# Binding a strand edge on RNA 2',3'-cyclic phosphodiesterase

How does a small protein grip a surface made of exposed backbone, proline rings and scattered charges? Backbone needs hydrogen-bond partners, rings need nonpolar cover, and charges can be as content in water as at an interface. That is the problem this site poses on the RNA 2',3'-cyclic phosphodiesterase from Halomonadaceae.

Target sequence: MATPDAPCAPDTGVDIVTQPYRLFFALWPDSELRDRLVTLAHEARRHCGGRATPPDKLHLTLAFLGEAGAAQAESLTAATHRLCMAPGTWRLDHGGHFRGGGIVWLGGDDGAETLTALHRRLAALAEAAAGLSVPSDRPFRPHVTLRRRAKPPPVAWPEVTLDWHYRRVALVASGQRDGQHRYRTLAVSETASG

Starting minibinder, 87 residues: MKEKARIVLNKKGFLQVITNEGYEAFAMFDKDKLSDEELEDKLSRFMRAQKRDLKEVAGLSEEKIEELEKEILKAILNGEEFKYIIQ

The binder's third strand pairs with the target's backbone at G95, H97 and R99, while its first helix lies against H94 and nearby charged residues. Below, positions up to 87 belong to the binder and higher ones to the target. Every structure and every effect on binding here comes from computation, not experiment.

## The first helix and the strand's entrance

Is F46T with R48K a favourable change to the starting design? No, it is predicted to be strongly unfavourable. In the binder's helix, F46 rests against the target's H94, and R48 forms a salt bridge with D109. The variant has no reliable bound structure. Lysine keeps the charge, whereas threonine gives up a broad ring and suits helices poorly, so F46T is the likelier cause, though this trial cannot separate them.

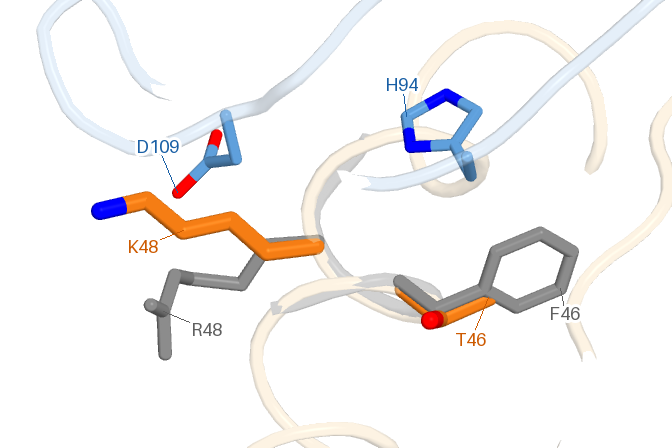
R48K and F46T overlaid on the earlier pose near H94 and D109, with old side chains gray, new ones orange and target residues blue. In every panel, a dashed line is a polar contact in that particular model; the description keeps to bonds found in a majority of the models.

Relative to the running best, would G22R with K42Q raise or lower binding? Raise it, the prediction says, and both are carried forward. Loop position 22 keeps its backbone hydrogen bond to R99, while helix position 42 loses its salt bridge to E159. Elsewhere, N10 gains a hydrogen bond to the V155 backbone, and F14 extends onto P154 and W157. The benefit may come from this closer seating, but neither substitution can claim it alone.

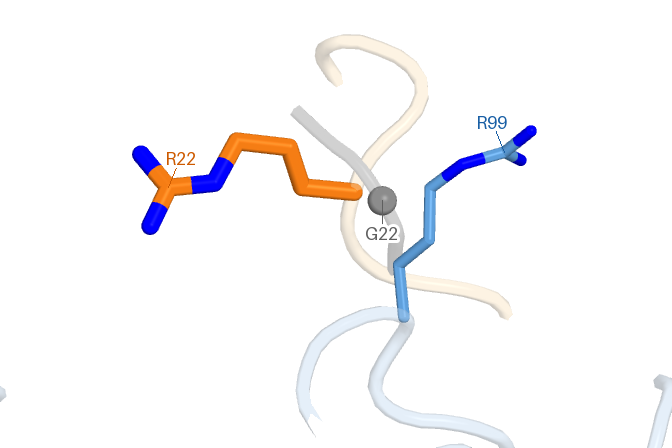
G22R beside the target's R99.

Could R45V with R52K weaken the interaction? Yes, the model expects it to do so severely. On the helix, R45 pairs with D93, and R52 lies against P139 while hydrogen-bonding to the F140 backbone. Each also sits near a target arginine, but any relief from repulsion fails to yield a dependable complex. Valine cannot form a salt bridge, and lysine lacks arginine's flat hydrogen-bonding group; either loss could matter.

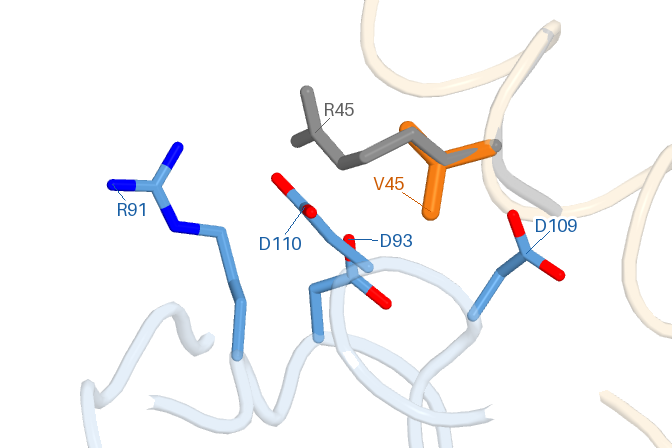
R45V superimposed on the earlier pose, with R91, D93, D109 and D110.

## The strands and their flanking loops

Should Q16R with L77I go into an affinity-maturation round? It is optional: predicted binding is about the same, and the running best stays. Q16, on the second strand, only grazes P153 and P154, and arginine finds no lasting partner. Position 77, in the second helix, stays off the target with either side chain. N10 loses its bond to V155 and F14 its contact with those prolines, apparently at little cost.

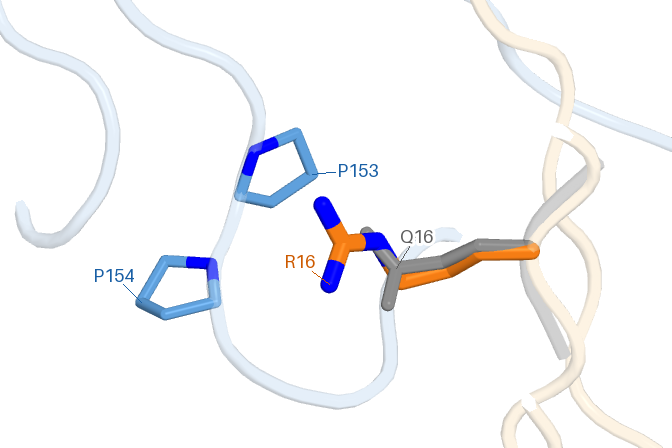
Q16R near the target's P153 and P154.

If a variant with E21I and A27L were built, would it beat the running best? Probably not; it is predicted to fall far short. Loop residue E21 just brushes R99, while A27, on the pairing strand, nestles against H94. The model cannot place this variant with confidence. Leucine may be too bulky for alanine's spot, or removing an acid near a target arginine may hurt.

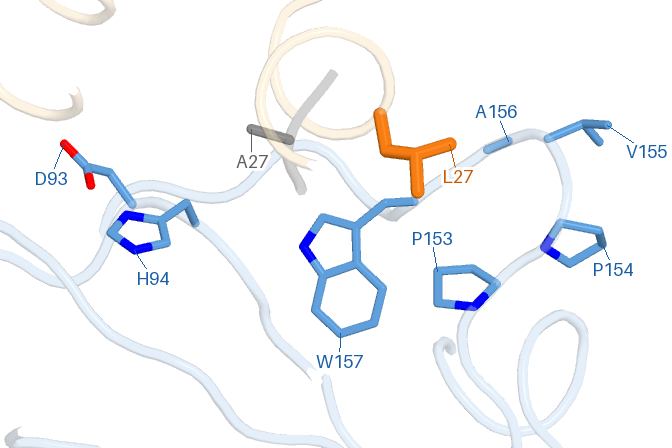
A27L laid onto the earlier pose, with D93, H94 and P153 through W157.

How would you describe the impact of F14Y with A27L? Strongly negative, by prediction. F14, on the second strand, covers the target from P153 through W157. Tyrosine adds a hydrogen bond to the P153 backbone but leaves A156 and W157, while L27 still touches H94. The N10 bond to V155 and the M28 contact with W157 also vanish. A new hydrogen bond seems poor compensation for lost packing, although A27L, shared with the previous trial, may be responsible.

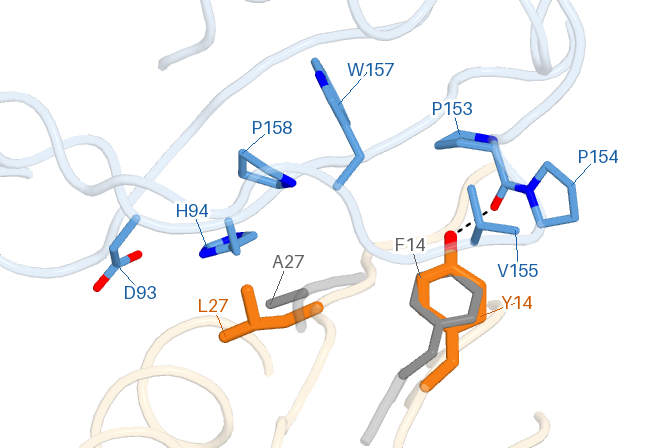
F14Y and A27L with target residues including H94, P153, V155 and W157.

Would you call R22G with L34Y favourable? Yes, predicted binding improves, and this becomes the running best. Back as glycine, position 22 still bonds to R99 through its backbone, so arginine is unnecessary for that link. In the loop after the pairing strand, L34 makes no sustained contact, but tyrosine reaches E159 with a hydrogen bond. Its hydroxyl suits a carboxylate and plausibly explains the gain, though the two changes are not tested apart.

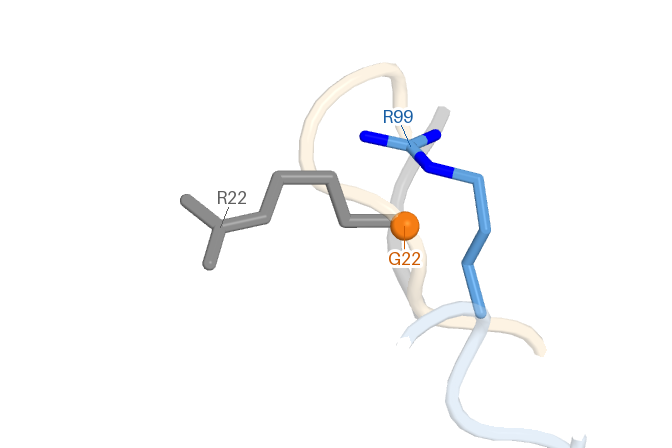
R22G next to the target's R99.

Would you expect F26L with F46M to raise or lower binding against the running best? Lower it sharply, according to the model. F26, in the pairing strand, bonds to the G95 backbone and lays its ring across G95, G96, P153 and W157. F46 covers H94. With both rings gone, no convincing bound arrangement emerges. The replacements remain hydrophobic, which suggests that flat shape matters at one or both positions.

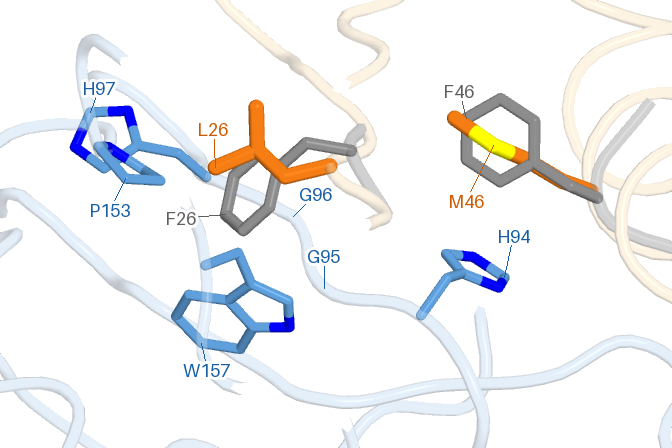
F26L and F46M overlaid on the earlier pose, with H94 through H97, P153 and W157.

## The charged rim

Could Q16R with D53E weaken the interaction? That is unlikely; computed binding stays similar, and neither is adopted. On the helix, glutamate preserves the salt bridge that D53 makes with R141, suggesting that charge counts for more than exact length here. R16 again leaves the prolines that glutamine skims, and again N10 releases V155 while F14 slips off P153 and P154.

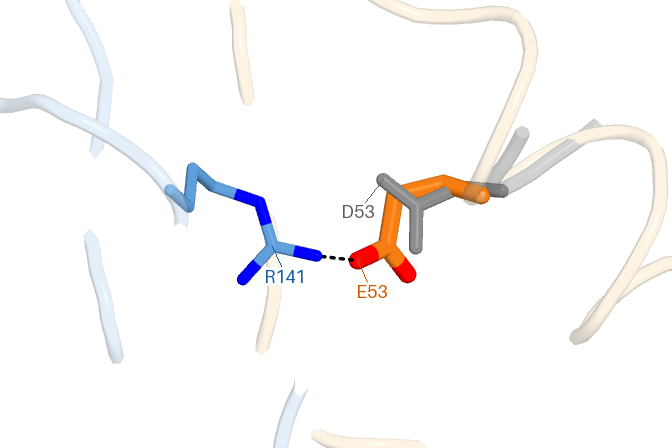
D53E facing the target's R141.

Do E21I and K33Y belong in an affinity-maturation round? No, together they are predicted to undermine binding badly. E21 lies at the fringe of R99, and loop residue K33 forms a salt bridge with E159 in the running best. Tyrosine removes that positive charge, and the variant has no trustworthy docking. E21I has now appeared in two large losses, although its faint contact offers little explanation.

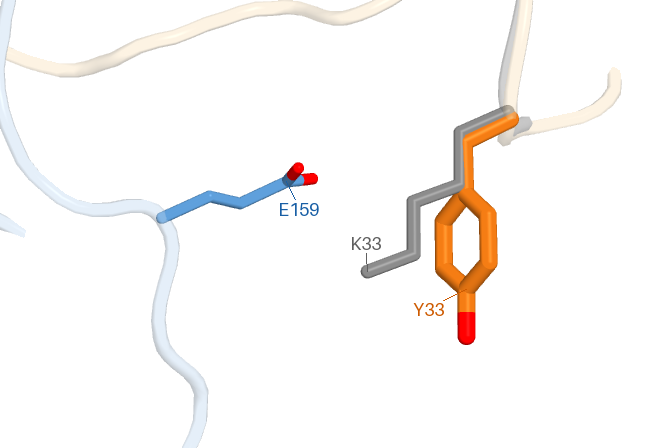
K33Y placed on the earlier pose beside E159.

## Along the paired strand

Would a variant carrying G22N, A27G, R48K and A49S beat the running best? Probably not; it falls short in the prediction. N22 keeps the backbone bond to R99, K48 keeps the salt bridge to D109, and helix position 49 remains only lightly in touch with H94 and D109. The clear loss is at position 27, where glycine no longer meets H94. That missing methyl group, along with a floppier strand, is a reasonable suspect among the four changes.

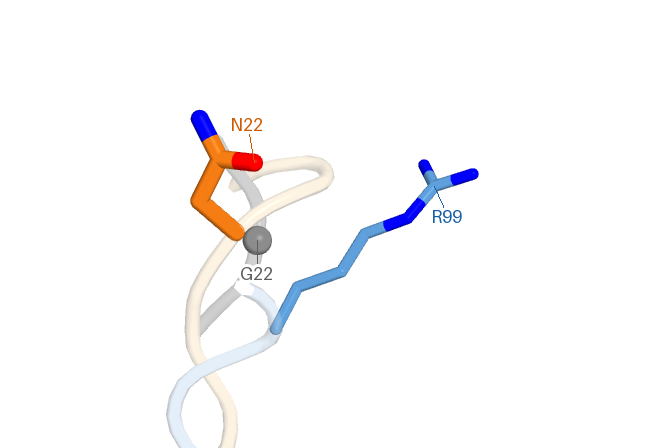
G22N alongside the target's R99.

What impact do Q16E and A25G have on binding? A very negative one, the calculation suggests. Q16 sits at the edge of P153 and P154, and A25, in the pairing strand, lightly touches H94, G95 and G96. Such slight contacts do not explain why no reliable complex forms. Glycine might loosen the strand, or glutamate might be unwelcome beside nonpolar prolines.

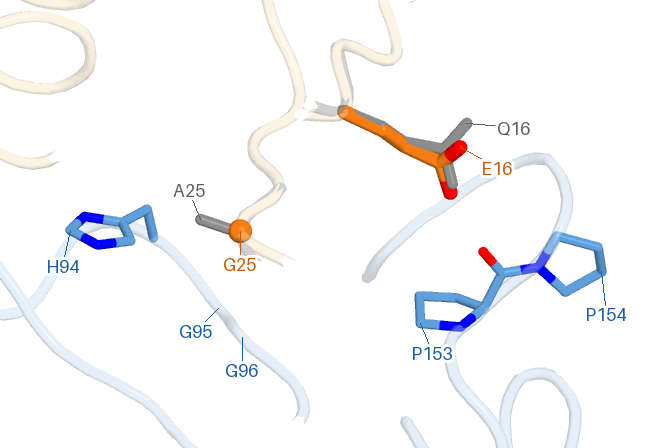
A25G and Q16E superimposed on the earlier pose, with H94 through G96, P153 and P154.

Is the combination of G22S, E24Q, A25N and F26G favourable? No, it is modelled as highly unfavourable. These positions span the backbone pairing with R99, H97 and G95, and E24 also leans on P152. The variant finds no settled position on the target. Its backbone could in principle make the same bonds, but asparagine and glycine favour strands poorly, and F26G removes a whole ring from the interface. No single cause is isolated.

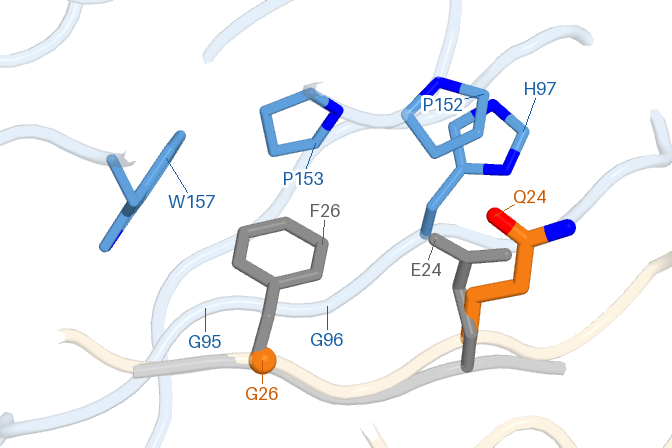
F26G and E24Q laid onto the earlier pose, with G95 through H97, P152, P153 and W157.

Compared with the running best, do F26L and M28Y raise or lower binding? They are expected to lower it greatly. F26 fills the space between the target's glycines and W157, while M28, further along the strand, lies against A156, W157 and E159. Again the binding mode is uncertain. Leucine may underfill the first spot, and a rigid tyrosine may fit the second less well than flexible methionine.

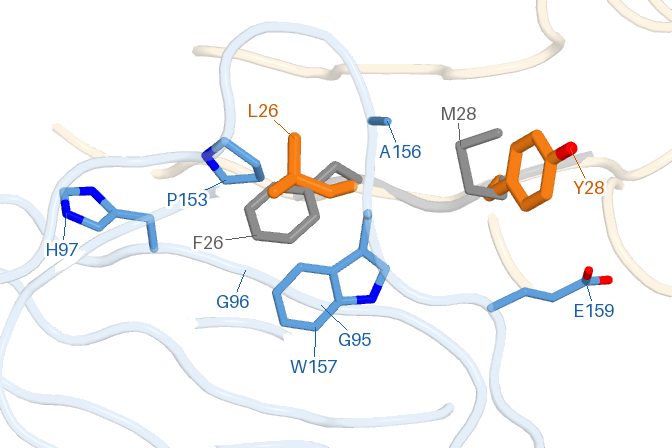
F26L and M28Y overlaid on the earlier pose, with target residues including G96, P153, W157 and E159.

Might Y23W with F26L weaken the interaction? Yes, and the predicted loss is large. At the start of the pairing strand, tryptophan retains tyrosine's contacts with F98, W105 and R141 and adds H143, while E21 gains salt bridges to R138 and R141. L26 keeps its backbone bond but no longer packs against G95 or W157. F14 also leaves W157, E24 leaves P152, and N10 releases V155. Gains at one end apparently cannot offset loosening at the other. F26L is never tested alone, but every variant containing it fares much worse.

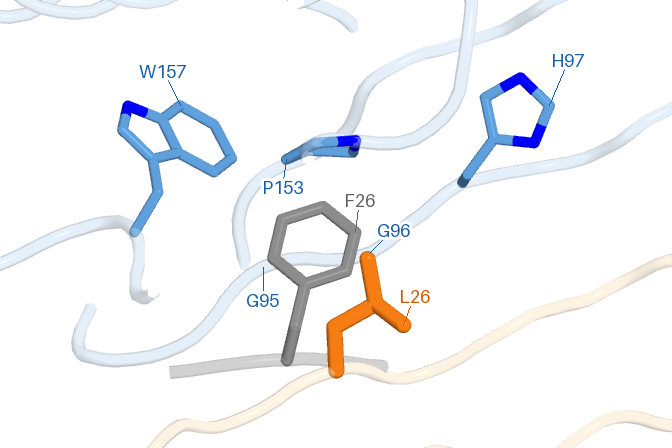
F26L among G95, G96, H97, P153 and W157.

## The periphery

Should Q16R, E21W, Q42K and L77I go forward together for affinity maturation? Yes, they are predicted to boost binding, and all are kept. K42 restores the helix's salt bridge to E159. W21 skims R141 as well as R99, R16 skims P152 as well as P153 and P154, and I77 remains away from the target. Since Q16R with L77I was neutral earlier, the lysine or tryptophan is the likelier contributor. An acid at position 21 is evidently not required.

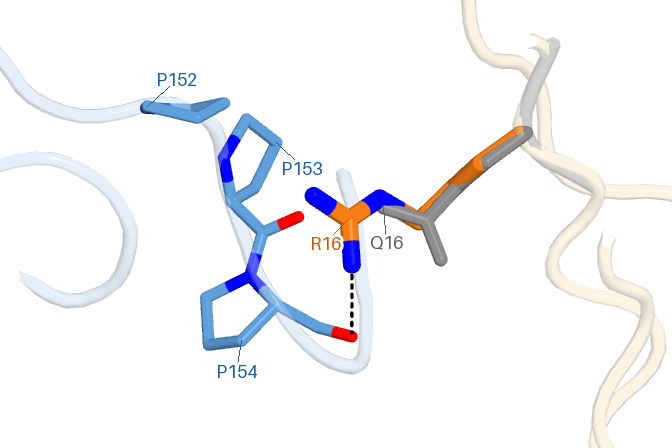
Q16R near the target's P152, P153 and P154.

## What the site asks of a binder

This last variant is the best overall, with a confidently modelled interface and much better predicted binding than the start. It differs from the start by Q16R, E21W, L34Y and L77I.

Final sequence: MKEKARIVLNKKGFLRVITNWGYEAFAMFDKDKYSDEELEDKLSRFMRAQKRDLKEVAGLSEEKIEELEKEILKAIINGEEFKYIIQ

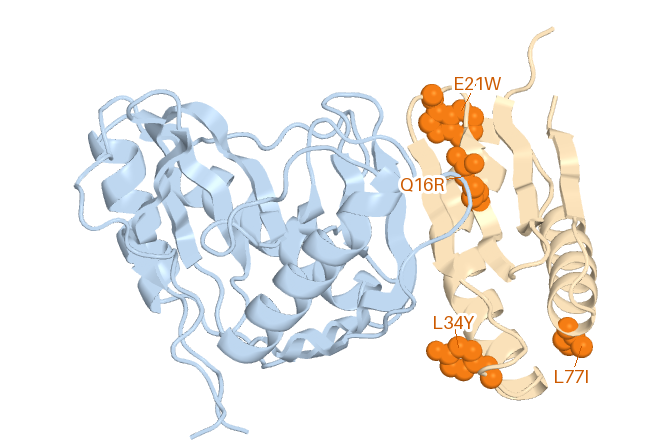
The final complex, with the target pale blue, the binder pale orange and side chains that differ from the start as orange spheres.

The predictions favour a strand whose backbone at positions 22, 24 and 26 pairs with the target's R99, H97 and G95. They favour phenylalanine at 26 over the glycines, with F14 and M28 covering the region around W157 and Y23 against F98 and W105. Beside H94, they favour the small A27 and the aromatic F46.

Around this core, the preferred design offers complementary polar groups: R45 for D93, a positive side chain at 48 for D109, an acid at 53 for R141, and Y34 and K42 for E159, with R52 resting on P139.

Although all the evidence comes from combined substitutions, the predictions argue against removing the rings at 26 or 46, enlarging A27, putting glycine into the pairing strand, placing isoleucine at 21, or replacing R45 and R52 together. They favour keeping the packed core intact and seeking extra contacts at its edge.